# Recognition of a bacterial YdhG-like protein by a nanobody

The target is a bacterial YdhG-like domain-containing protein.

Target sequence: MTDKKRAATIDEYISNFPADIQVILEKVRQRIHKAAPEATETISYTIPAFDLNGKHVVFFAGWKRHISLYPLPAGDEAFQQAIAHYKRAKGSIQFPLDQPIPYDLVEQIVTLLIKETASPRI

Starting nanobody, numbered sequentially along the chain: EVQLVESGGGVVQPGGSLRLSCAASGFTFSSYTMYWYRQAAGIERELIAAIDRGGPDGYVDSVKGRFTISRDNSENTMYLQMNSLRAEDTGLYYCARHSGRGSGGHSLESRIWGQGTLVTVSS

The predicted pose of the binder on its target:
């Protein structure tokens, strides 16, 4: 049984998934770094997080049938239209694994999160 | 000691094919997920394919349908069959073993890499 408490790095976290999911999670990780080149990686609450200025800016996680990003930025009307068909739950957005992952949108989300806040409440 | 040795790189024309090999030693090869990365000039090293002990193989979209990862656990060797090569596939190709529980999983720096094999796709 994989023990999530023993994942100390994003590398270790991703390595516990099936190979096809690992590739997806690595691409998500790459796009977050592209949008936030000065962010550092960490594990918080057993899932990947990226930190900027001592604060968690974004989390991502892999699940059985989807991946998620948290928190979801407010954005403008165009952004809200772009995410309208994705499932949203408790401040996160979900991208189904049986559909292409919208990596450009992942990058846009991170850019918005940086723009909107110095606070994780936003 | 753990070693990974890549081979099979070379110069090929667009549309051509190459098969890369990664010979592994010093660990229980069949117990690890294995990876191919590539590094083009001016770009950070990118994961392109992954193969584990079972389940489906993983590919990034830019190589899906053109590249095939495989492994022969009896020969401790992983392969990457590259078809329909394009100029943007030019780069240094590395095989890697994930850091895993055996290394404590602390960082990318503790991941085991080979020295790389150069693939040049020139028109």
């Amino acid at each position: 049984m994989t023990d999530k408490k023993r994942a100390a790095t994003i590398d270790e976290y991703i390595s516990n998934f099936p190979a096809d999911i690992q590739v997806i999670l690595e691409k998500v990780r790459q796009r977050i770094h592209k949008a936030a080149p000065e962010a550092t990686e960490t594990i918080s609450y057993t899932i990947p997080a990226f930190d900027l200025n001592g604060k968690h800016v974004v989390f991502f996680a892999g699940w059985k049938r989807h991946i998620s990003l948290y928190p979801l930025p407010a954005g403008d009307e165009a952004f809200q239209q772009a995410i309208a068909h994705y499932k949203r739950a408790k401040g996160s957005i979900q991208f189904p694994l049986d559909q292409p992952i919208p990596y450009d949108l992942v990058e846009q989300i991170v850019t918005l999160l940086i723009k909107e806040t110095a606070s994780p409440r936003i | 000691e753990v070693q990974l040795v890549e081979s099979g790189g070379g110069v090929v024309q667009p549309g051509g094919s190459l098969r890369l090999s990664c010979a592994a030693s010093g660990f229980t090869f069949s117990s690890y997920t294995m990876y191919w990365y590539r590094q083009a000039a001016g770009i950070e090293r990118e994961l392109i394919a992954a193969i584990d002990r079972g389940g489906p193989d993983g590919y990034v979209d830019s190589v899906k349908g053109r590249f095939t990862i495989s492994r022969d656990n009896s020969e401790n060797t992983m392969y990457l069959q590259m078809n329909s090569l394009r100029a943007e596939d030019t780069g240094l190709y590395y095989c890697a073993r994930h850091s895993g529980r055996g290394s404590g999983g602390h960082s990318l720096e503790s991941r085991i890499w080979g020295q790389g094999t150069l693939v040049t796709v020139s028109s």

All structures and binding effects here are computed, not measured, with each outcome judged by scoring a predicted interface.

## The CDR loops and the target's helical face

The first candidate, T33->L + H98->N, is predicted to weaken binding greatly relative to the starting design, the initial incumbent. Originally, T33 in CDR1 grazes target Q22, and H98 in CDR3 rests against target S15. Leucine removes a hydroxyl and asparagine gives up a ring, but the mutant cannot be placed reliably, so neither can be singled out.

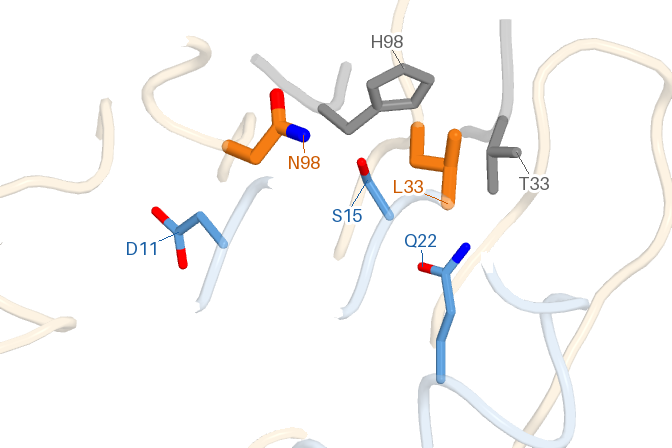
H98->N + T33->L near target D11, S15 and Q22, with old side chains gray, new ones orange and target residues blue. The close-ups each come from a single predicted structure, whose polar contacts are dashed; some don't hold up in repeat predictions, and the text doesn't count them.

T33->D + G105->L is also far inferior by the score. In the incumbent, the backbone of CDR3 residue G105 hydrogen-bonds to target T9. A leucine might disturb that arrangement, although there is no dependable model to show what either new side chain does.

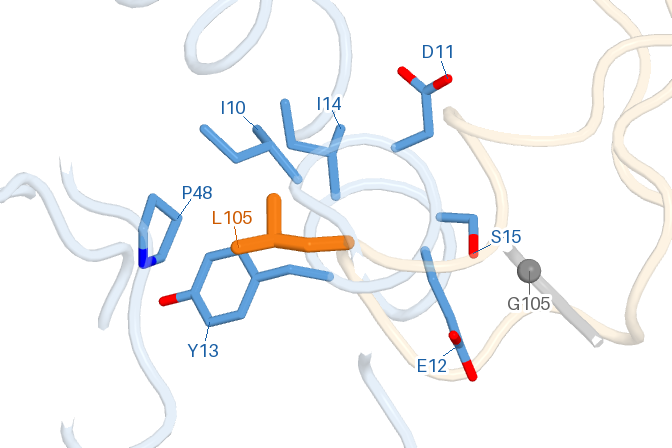
G105->L laid onto the incumbent's pose, beside target I10 through S15 and P48.

With G104->R + G105->Q in CDR3, predicted binding is essentially unchanged. G104 has no stable partner, whereas R104 forms a backbone hydrogen bond with target E41, a hydrogen bond to target T42 and a salt bridge with target D51. Losses may offset these gains: Q105 gives up the bond to target T9, and binder Y35 stops packing against target Q22. The incumbent stays.

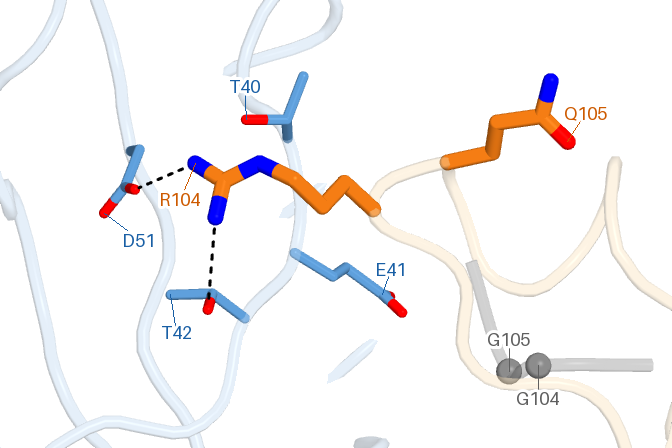
G104->R + G105->Q near target E41, T42 and D51, with the old binder laid onto the new pose.

Combining I51->Y + L108->Y is predicted to weaken binding sharply. I51 in CDR2 only brushes target A19, and L108 in CDR3 makes no lasting contact. Those contacts do not explain the result, and the mutant's placement is uncertain.

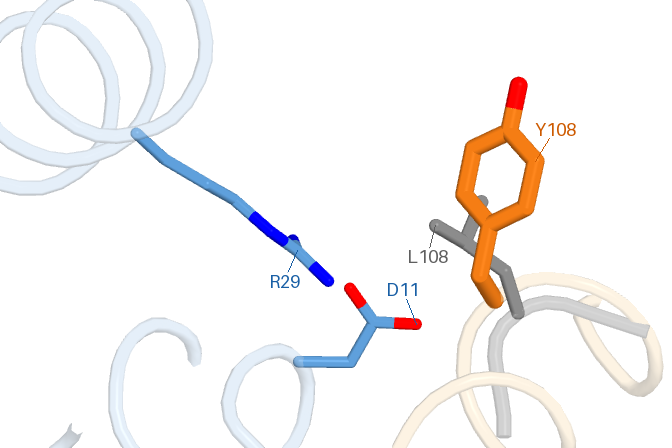
L108->Y laid onto the incumbent's pose, near target D11 and R29.

The CDR3 candidate H106->F + L108->V scores about level with the incumbent and is not kept. Position 106 trades a marginal contact with target T9 for packing against the ring of target H33, to no evident net benefit. V108, like the leucine before it, finds no regular partner.

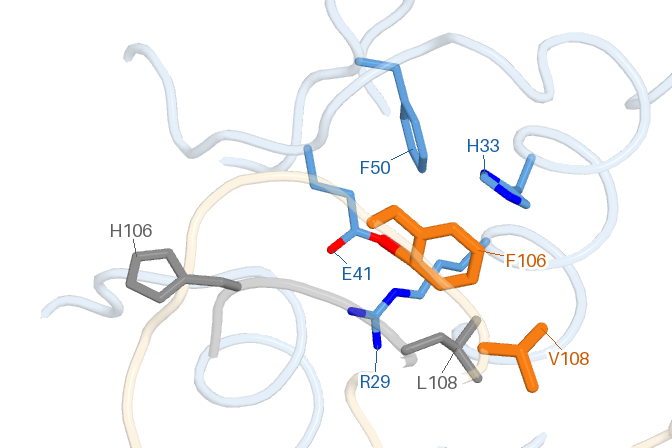
H106->F + L108->V near target R29, H33, E41 and F50, with the old binder laid onto the new pose.

Y59->F, a single mutation in CDR2, is far inferior by the score. Y59 lies at the fringe of target V23, yet removing its hydroxyl leaves no credible docking arrangement. The hydroxyl may support the nanobody's own structure, since its target contacts offer no explanation.

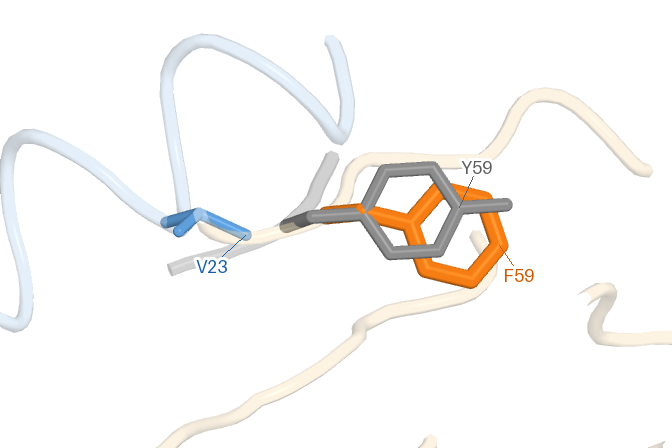
Y59->F beside target V23.

## CDR3 and target D11 and E26

H106->G + R111->K is predicted to strengthen binding, and this candidate becomes the incumbent. Where R111 forms a salt bridge with target D11 alone, K111 reaches both D11 and E26, despite the like charge of target R29 nearby. G106 now skims target R29, H33 and E41.

The wider interface also shifts. In the framework, the R45 backbone hydrogen-bonds to target Q30 and V60 meets target K27, while binder Y35 and H98 lose their packing against target Q22 and S15, respectively.

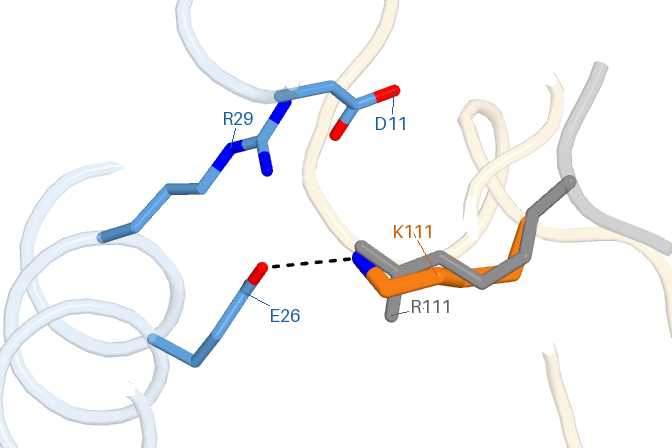
R111->K among target D11, E26 and R29, with the old binder laid onto the new pose.

The reversal K111->R, with G106 retained, is inferior by the score. Arginine keeps the bridge to target D11 and stays near target R29, but loses target E26. Binder H98 regains target S15, while binder V60 and S107 lose packing against target K27 and R29. Lysine is thus preferred in this background, plausibly because it engages both acids.

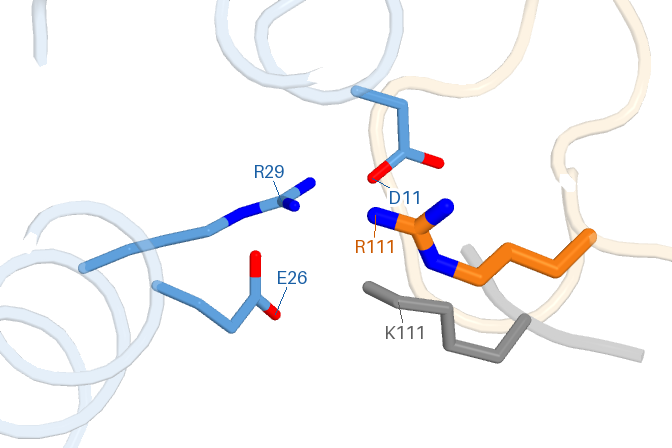
K111->R among target D11, E26 and R29.

## The surface around target A19 and Q22

G58->H in CDR2 is predicted to weaken binding severely. The glycine lies lightly against target A19, D20 and V23, and the histidine variant has no well-defined placement. There may be too little room for a ring so close to the helix.

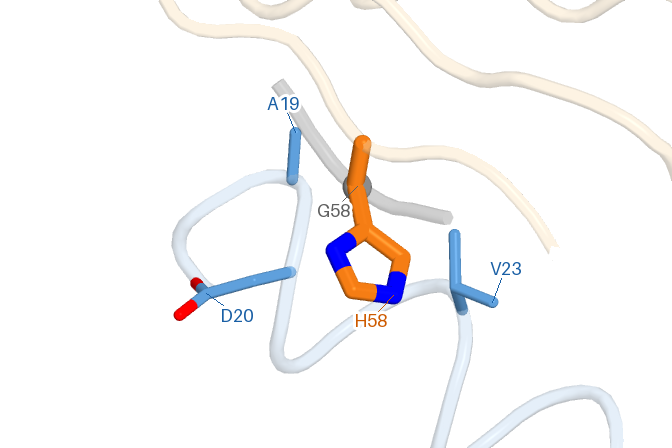
G58->H beside target A19, D20 and V23.

At the same position, G58->M is likewise far inferior by the score. Methionine is flexible and could in principle suit target A19 and V23, yet it too yields no trustworthy complex. This suggests a limit on size or a need for glycine's backbone freedom.

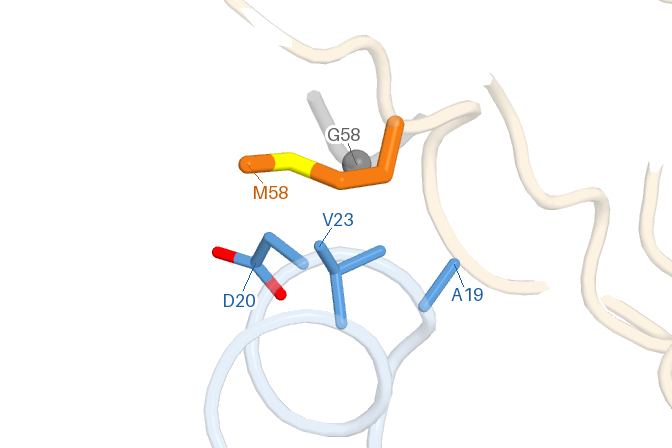
G58->M beside target A19, D20 and V23.

The pair D57->R + H98->R is superior by the score and is carried forward. In CDR2, either residue at 57 only grazes target A19 and D20. In CDR3, H98 rests against target D11, whereas R98 lies along target D11, I14 and S15, bridges to D11 and E26, and hydrogen-bonds to Q22. Binder S110 also gains packing against target D11.

Against this, R98 approaches the positive target R29, and binder V60 loses target K27. The reach and charge of R98 seem the likelier source of the gain, but the two mutations are not tested separately.

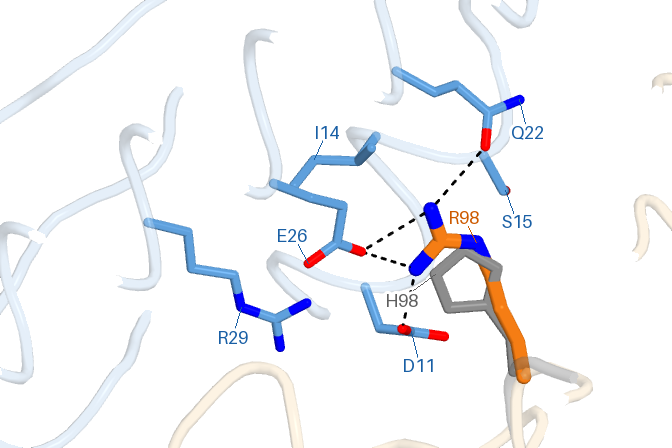
H98->R among target D11, I14, S15, Q22, E26 and R29.

For T33->V + G58->S, the prediction is much weaker binding. Valine removes a hydroxyl near target Q22, and serine adds a small side chain near target A19, D20 and V23. No reliable pose results, which fits a need for glycine at 58, although valine may share the responsibility.

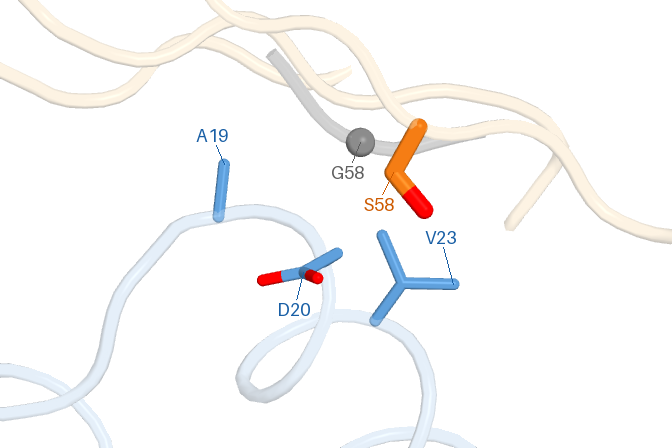
G58->S beside target A19, D20 and V23.

P56->K + K111->R is predicted to strengthen binding and supplies the next incumbent. P56 in CDR2 scarcely reaches target A19, but K56 lies against target P18 and D20 and forms a salt bridge with D20. This time R111 bridges both target D11 and E26, as the lysine does. Meanwhile binder R98 loses its bonds to target Q22 and E26 and its proximity to R29.

The new charge pair at 56 is a plausible cause, given the earlier cost of K111->R. However, R111 now has different surroundings, so the credit cannot be divided.

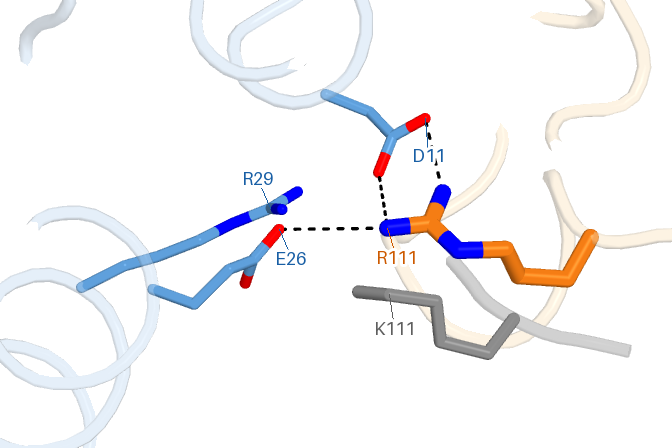
K111->R beside target D11, E26 and R29.

On its own, T33->D in CDR1 is superior by the score and is retained. Aspartate turns a glancing contact with target Q22 into a hydrogen bond. Binder R98 also recovers its bonds to target Q22 and E26, again close to R29, so the carboxylate may help orient that arginine. The earlier result for T33->D + G105->L could therefore reflect the leucine or the different background, which lacks R98.

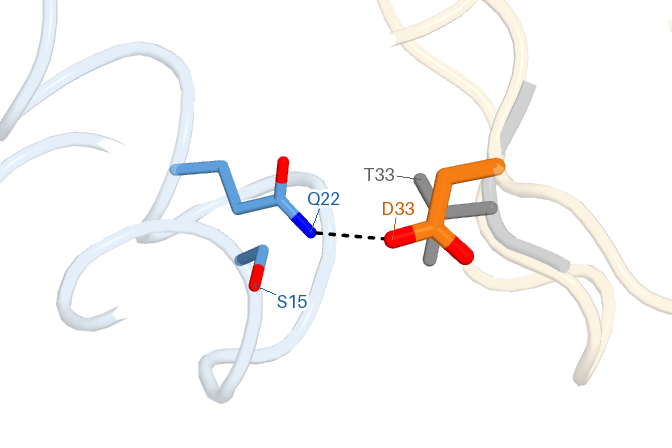
T33->D near target S15 and Q22.

The CDR2 candidate D52->Q + G58->N is predicted to weaken binding by a wide margin. In the incumbent, D52 sits against target A19 and hydrogen-bonds to its backbone. The longer glutamine may spoil that geometry, while asparagine again replaces the glycine at 58. With no dependable model of the complex, either or both could be responsible.

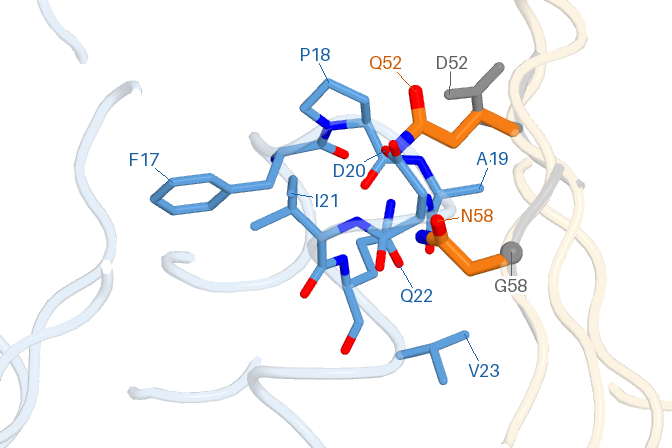
D52->Q + G58->N laid onto the incumbent's pose, beside target F17 through V23.

## The flanks at target D20 and H33

K56->G + G105->P leaves predicted binding about the same, and the incumbent stands. G56 loses the packing against target P18 and D20, along with the salt bridge. In CDR3, the P105 backbone hydrogen-bonds to target H33, where glycine only skims target R29 and E41, and R98 gains packing against target D11. The effects may cancel, or each may be small.

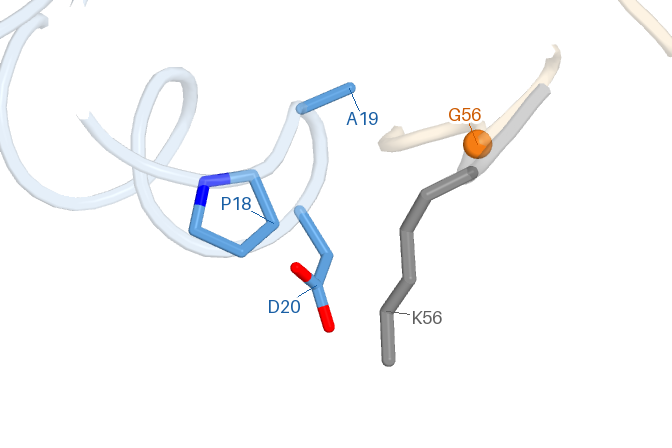
K56->G near target P18, A19 and D20.

By the score, K56->H + S107->W is comparable to the incumbent and is not adopted. Histidine also forfeits the contacts with target P18 and D20. In CDR3, S107 makes only light contacts, while the broad tryptophan ring lies against target R29, Q30 and H33. Binder R98 loses its packing against target S15. Added surface on one flank may compensate for losses elsewhere.

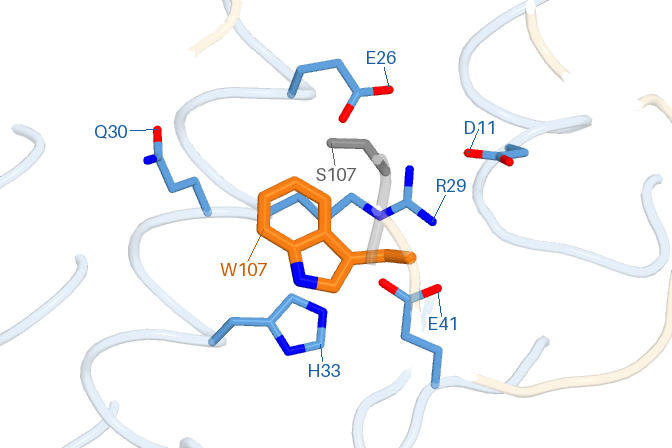
S107->W among target D11, E26, R29, Q30, H33 and E41.

## The interface as a whole

The best design overall carries T33->D + P56->K + D57->R + H98->R + H106->G, with position 111 back at its original arginine. It is far superior to the start by the score, and its interface is confidently modelled.

Final sequence: EVQLVESGGGVVQPGGSLRLSCAASGFTFSSYDMYWYRQAAGIERELIAAIDRGGKRGYVDSVKGRFTISRDNSENTMYLQMNSLRAEDTGLYYCARRSGRGSGGGSLESRIWGQGTLVTVSS

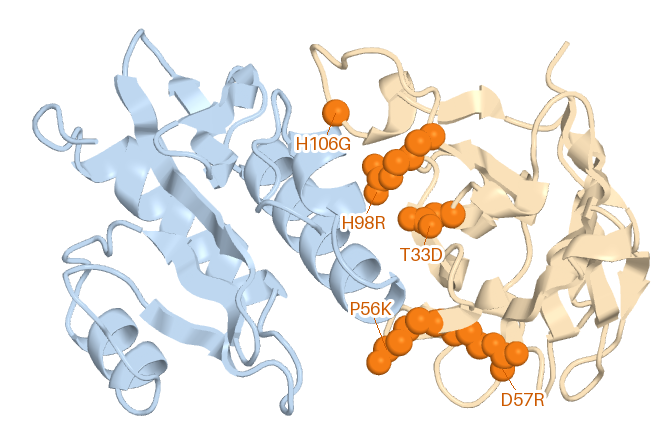
The final complex, with the target pale blue, the binder pale orange and side chains that differ from the start as orange spheres.

The predictions favor long, positive side chains at binder positions 98 and 111, where they pair with target D11 and E26 despite the nearby R29. Lysine is preferred at 111 alongside H98, while arginine reaches both acids alongside R98. Binder S110 adds a hydrogen bond to target D11. Target Q22 is best served by hydrogen-bonding partners, here binder D33, Y35 and R98, and the benefit of D33 is supported by a single mutation.

Around this polar center, framework L47 provides nonpolar packing against target V23 and E26, and the short binder D52 engages the backbone of target A19. Binder K56 complements target D20, although it can be replaced at little predicted cost when CDR3 gains contacts.

The predictions argue against adding a side chain at binder G58 or removing the hydroxyl of Y59, even though both residues make little contact with the target. Nonpolar residues at 33, glutamine at 52 and tyrosines at 51 and 108 are also suspect, on the weaker evidence of paired mutations. Extra CDR3 contacts toward target H33 and E41 are tolerated, but the predictions give more reason to secure the charged and polar network around target D11, Q22 and E26.